Interviewer: The target is a gamma-glutamylcyclotransferase family protein from the grasses, Poaceae: MAEATPTMVFVYGTLKRGFPNHSLLVASATPFVGAASTAGPASLIIGPYSVPFLLPTPASASSGRVVSGELYAPSPAALAELDALEGTHIGVYERRPITVVVDGSGEVVQAEAYFAHPSYAEALWRRCGGEEAEIGEYTVDHAGEYVPKSERLADAAGLIDAIHRFVATATDNRRRAHGLLP

The starting design is a 71-residue minibinder: MSKEQLYRLYMGAIRRALEEGDEEQAILAAAAFIEFYRAHFGEPGPELPEAKRPLFKPEVFERFLERLRRQ

In silico complex, binder last:
Amino acid sequence: MAEATPTMVFVYGTLKRGFPNHSLLVASATPFVGAASTAGPASLIIGPYSVPFLLPTPASASSGRVVSGELYAPSPAALAELDALEGTHIGVYERRPITVVVDGSGEVVQAEAYFAHPSYAEALWRRCGGEEAEIGEYTVDHAGEYVPKSERLADAAGLIDAIHRFVATATDNRRRAHGLLP
Amino acid sequence: MSKEQLYRLYMGAIRRALEEGDEEQAILAAAAFIEFYRAHFGEPGPELPEAKRPLFKPEVFERFLERLRRQ
């Protein structure tokens, strides 16, 4: 039976080697293909729980930079587990195509990555500070601030609810300031 | 993705793991490549001549990697 071409996955955050969620890739026996970077500018920000978010669309023509990460070759079963971790079924992330370049060889690969869901991505970007919040790498210092799912107070939709509240806080502050100047 | 690109990516992953002394990762990459290549292209993995051919059959390749792990 013929199968589709394998999905190479570009990870840029907590799934990287030495980062908090890498054990999922180890447990699923997902091979590390190589270190890689985005072929063109991408917008990466840090949101609630020190969770990284790659944005699906650059917010402006001048935003974005090369984002560094890692390329992996998950089995279909491992890919389903990654989708579950990334909450694609509840609109946390959306797995979308991305062109990356493998470090060293320079080989261009058509991979996929988890992007912030469009339903909140722009609002989150603005709340985080816009272009000034964009970074090229999720670092060990960011991971030191990362709050794993097991340490978050119980809510089935934990991260997405935290995102919505985070964004709403900025809206509430704006409304109060606006009301002071009739 | 072409067979040639897949070959290069997986061979690079195996070589890198071996250069780093990470035999476990080398075994994972080799096994994943063989299984994917067979399922995806309907063929055994890439072959080498007799001294060079059966390297990519799962059982032969695993014996090779097991010998490397014992060193």

Where does it sit?

Designer: Its first helix lies against the target's strand residues M8, V33, E107 and V109, while its second meets the target's loops around P6 and P31. Every structure and binding outcome here comes from calculation rather than experiment. Each round edits the best design so far, called the parent.

Interviewer: What does Q25E do?

Designer: Predicted affinity is about unchanged, so the parent stays. Glutamine rests against target F32, whereas glutamate hydrogen-bonds to its backbone, and binder L28 gains contact with target P31.

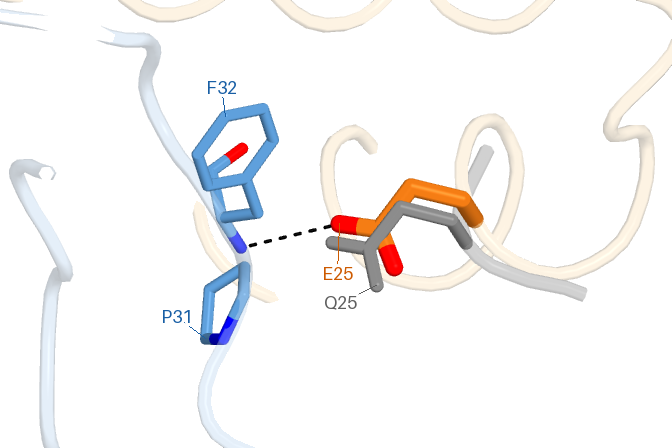
Q25E beside target P31 and F32, with the old side chain gray, the new one orange and target residues blue. Only one of the repeated predictions is pictured each time, with dashes for its possible hydrogen bonds; a bond that most other predictions lack is treated as absent in the text.

Interviewer: And A13G, in the first helix?

Designer: It is predicted to be harmful. Alanine packs against target V33, and with glycine the binder cannot be placed reliably. Losing the methyl group may cost both packing and helix stability.

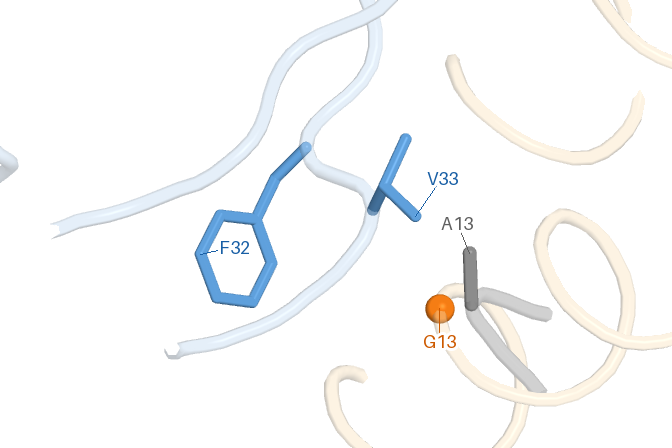
A13G with target F32 and V33.

Interviewer: What about R8N+L28T+A32L?

Designer: The calculation disfavors it and finds no dependable arrangement. In the parent, R8 forms a salt bridge with target E107, while L28 and A32 touch target A29 and P31, respectively. Lost charge or altered fit could be responsible, but the edits cannot be separated.

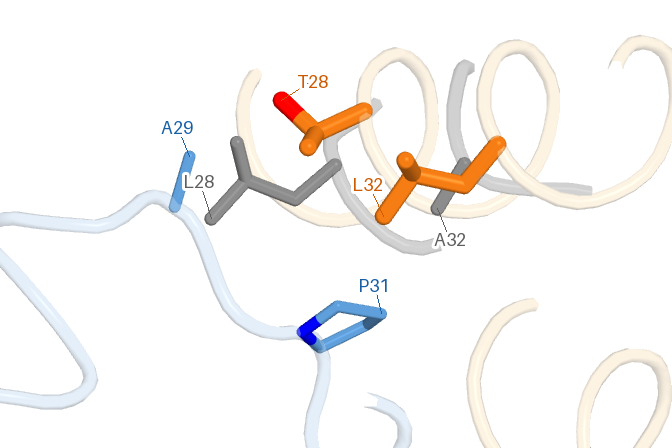
L28T and A32L overlaid on the parent's pose, with target A29 and P31.

Interviewer: How does A29T fare in the binder's second helix?

Designer: Predicted affinity rises, and this becomes the parent. Alanine only grazes target P31; threonine packs against that ring, as binder Y10 now does. The fuller packing seems to outweigh losing binder A13's contact with target V33 and binder E20's salt bridge to target R17.

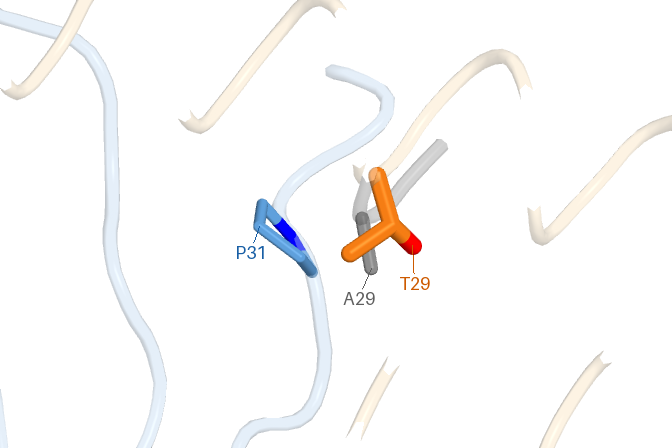
A29T with target P31.

Interviewer: What does Q25E do on this parent?

Designer: It is predicted to be harmless, without benefit, and is not kept. Glutamine has no stable contact here, and glutamate merely brushes target F32. Binder Y10 loses contact with target M8.

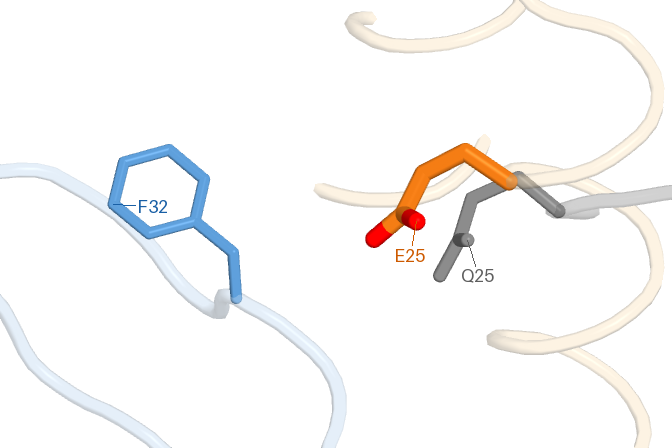
Q25E with target F32.

Interviewer: And R8A+A13G+H40S?

Designer: Predicted affinity falls sharply, with no trustworthy placement. The edits remove the salt bridge to target E107, a methyl near target V33, and the histidine that hydrogen-bonds to target P6's backbone. A13G alone is disfavored on the starting design, but each edit's share here is unknown.

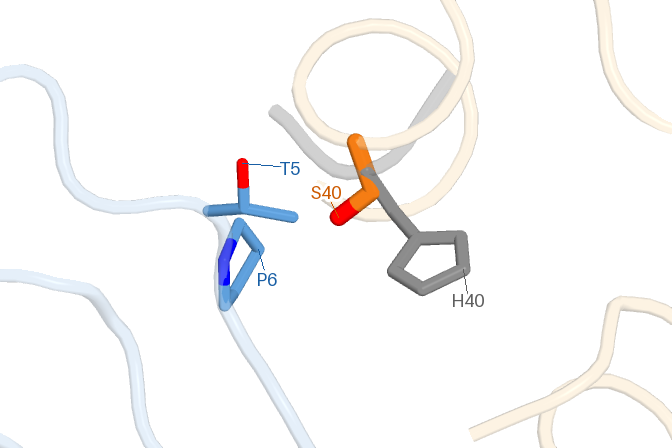
H40S overlaid on the parent's pose, with target T5 and P6.

Interviewer: What happens with L6V?

Designer: Predicted affinity is lower, and the binder's position becomes uncertain. Leucine only skims target M8, so contacts explain little.

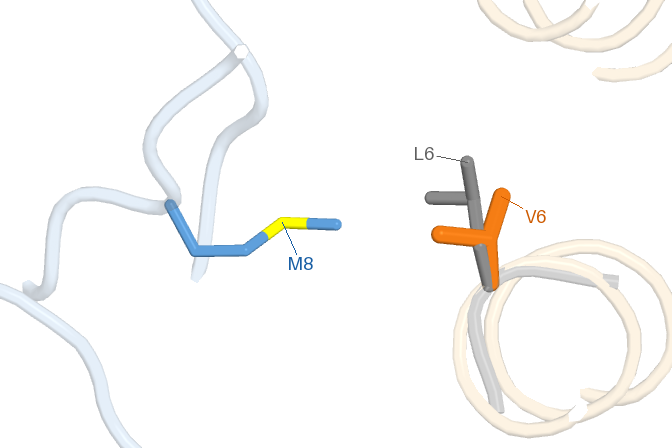
L6V with target M8.

Interviewer: How about L9F?

Designer: It is predicted to be severely damaging. Leucine nestles among target M8, V33, E107 and V109. Phenylalanine is also hydrophobic, yet yields no convincing complex, perhaps because its broad, rigid ring does not fit.

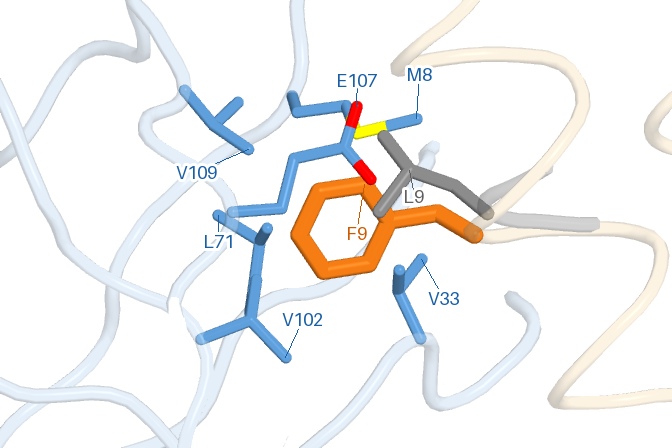
L9F overlaid on the parent's pose, with target M8, V33, E107 and V109.

Interviewer: And T29M?

Designer: The calculation disfavors it. Threonine sits against target P31, while methionine leaves the docking unresolved. Since threonine also beats alanine, the space probably suits a compact side chain a little larger than a methyl.

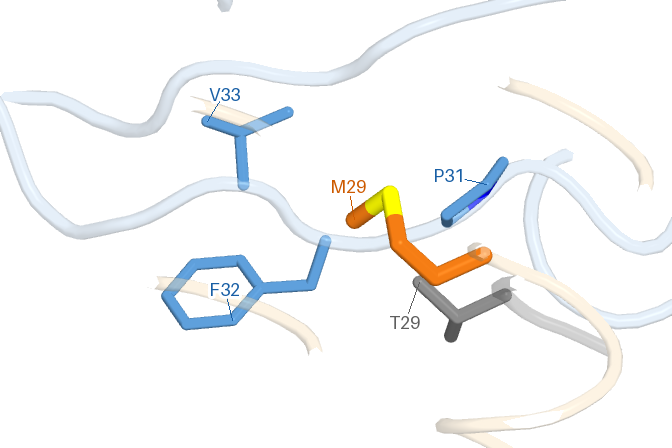
T29M with target P31, F32 and V33.

Interviewer: What comes of L6E+R16L+F36I?

Designer: Predicted affinity is far lower, and no reliable arrangement emerges. The parent's R16 hydrogen-bonds to target V33's backbone, which a leucine side chain cannot do. Its F36 covers target P6, T7, M8 and A73, and L6E would put a charge near that methionine. Any of these changes might contribute.

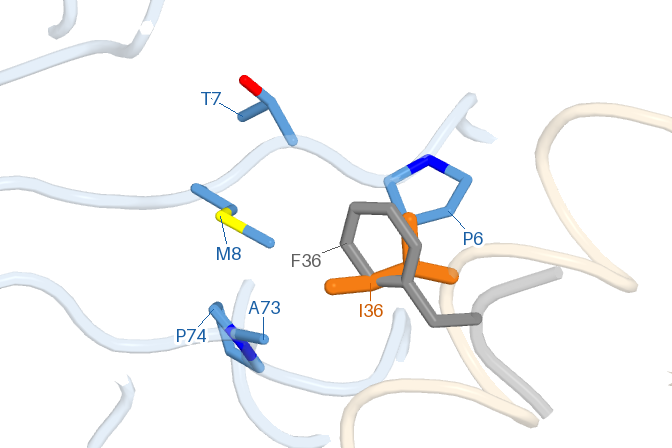
F36I overlaid on the parent's pose, with target P6, T7, M8 and A73.

Interviewer: What about R8D?

Designer: It is predicted to be damaging, with no clear binding position. Aspartate replaces the positive partner of target E107 with a short, negative side chain, plausibly turning attraction into repulsion.

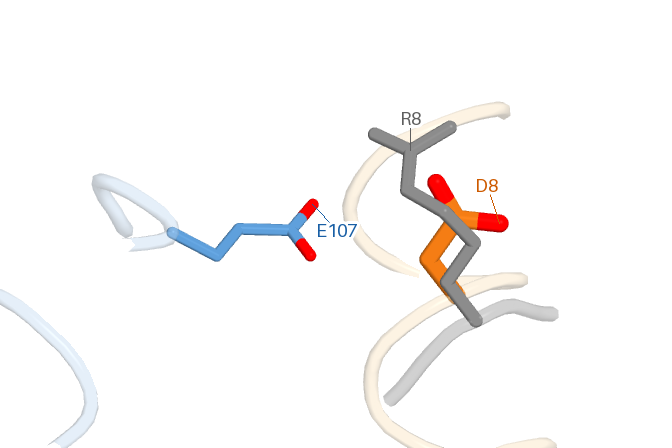
R8D overlaid on the parent's pose, with target E107.

Interviewer: And Q5F+T29F+E35L?

Designer: Predicted affinity falls, and the complex is poorly defined. Binder Q5 hydrogen-bonds to target E107 and the backbone of target V108, bonds phenylalanine cannot supply. T29F may crowd target P31, while binder E35 has no lasting contact to lose. No single edit can be blamed.

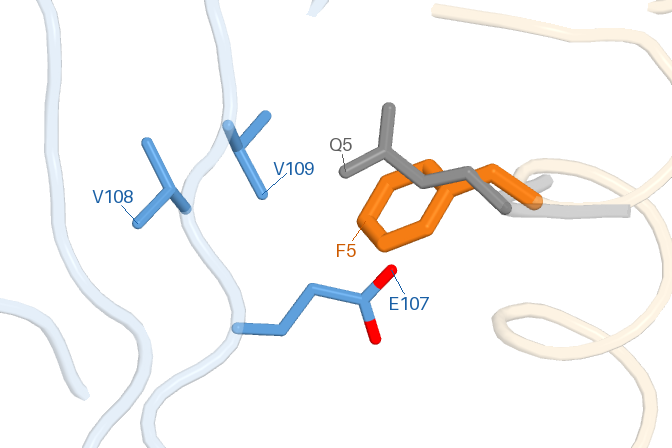
Q5F overlaid on the parent's pose, with target E107, V108 and V109.

Interviewer: How does L6V+A39R+H40Y do?

Designer: It is predicted to be advantageous, and all three edits enter the parent. Tyrosine trades histidine's backbone hydrogen bond for packing along target A4, T5 and P6. Arginine reaches target P76, where alanine touched target P6, and valine makes no steady contact. Binder A13 regains target V33 and binder Q71 meets target S28, though binder Y10 loses target M8 and A73, and binder F36 loses target T7. Because L6V alone is disfavored, the gain presumably depends on one or both of its companions.

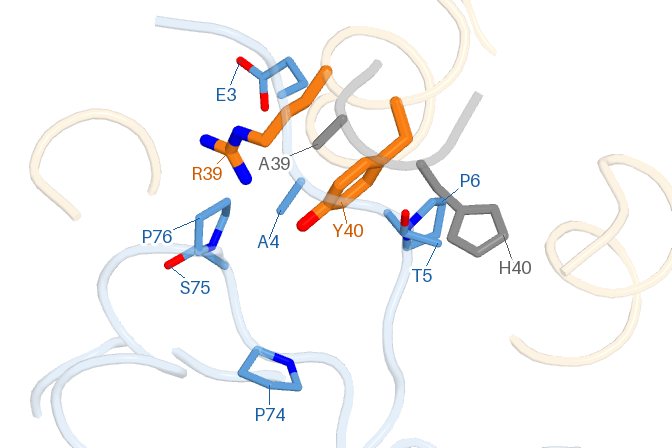
H40Y and A39R with target A4, T5, P6 and P76.

Interviewer: What does L9Q do?

Designer: The calculation strongly disfavors it and cannot settle on a placement. Glutamine would put a polar amide where leucine meets target M8, V33 and V109. Together with L9F, this suggests that both shape and hydrophobicity matter.

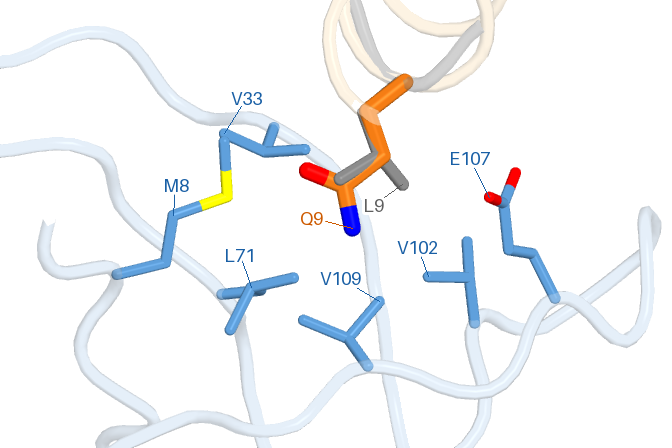
L9Q overlaid on the parent's pose, with target M8, V33, E107 and V109.

Interviewer: And Y40L?

Designer: It is predicted to be tolerated, about level with the parent, which keeps tyrosine. Leucine retains only target P6, and binder Y10 loses target P31. Neighbors may compensate: binder F36 picks up target T7 and M8, and binder R39 picks up target P6.

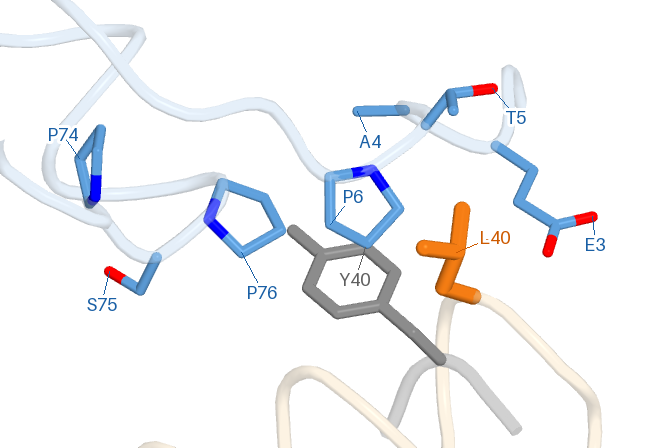
Y40L with target A4, T5 and P6.

Interviewer: What about K52Y, in the third helix?

Designer: Predicted affinity rises greatly, making this the parent. Neither lysine nor tyrosine holds a contact with the target there. Elsewhere, binder R16 gains target G34, binder F36 gains target S75, and binder E20 recovers its salt bridge to target R17. Binder Y10, F36 and R39 lose target P31, P6 and P76, respectively. Tyrosine might adjust how the binder's helices sit together, but the contacts do not explain so large a gain.

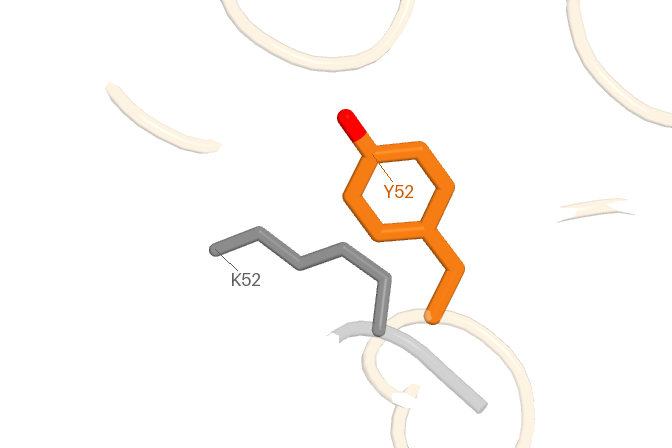
K52Y, with no target residue near enough to be drawn.

Interviewer: Which design is best overall?

Designer: The one carrying L6V+A29T+A39R+H40Y+K52Y, with a confidently modelled interface and far higher predicted affinity than the start: MSKEQVYRLYMGAIRRALEEGDEEQAILTAAAFIEFYRRYFGEPGPELPEAYRPLFKPEVFERFLERLRRQ

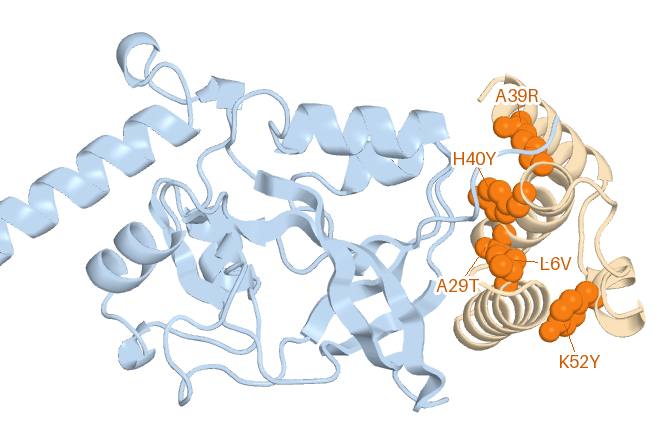
The final complex, target pale blue and binder pale orange, with side chains that differ from the start as orange spheres.

Interviewer: What does this target want from a binder?

Designer: Along the first helix, the predictions favor leucine at 9 against target V33 and V109, with alanine at 13 beside it. Polar groups surround that hydrophobic patch: binder Q5 and R8 pair with target E107, binder R16 with target V33's backbone, and binder E20 with target R17.

On the second helix, they favor compact threonine at 29 against target P31, and accept tyrosine or leucine at 40 against target P6. Binder position 25 takes glutamine or glutamate. Keeping binder Q5, R16 and F36 looks prudent, though they change only in combined edits. Away from the interface, tyrosine at 52 is strongly favored.

The predictions argue against phenylalanine or glutamine at binder position 9, a negative charge at 8, glycine at 13, and long or bulky side chains at 29.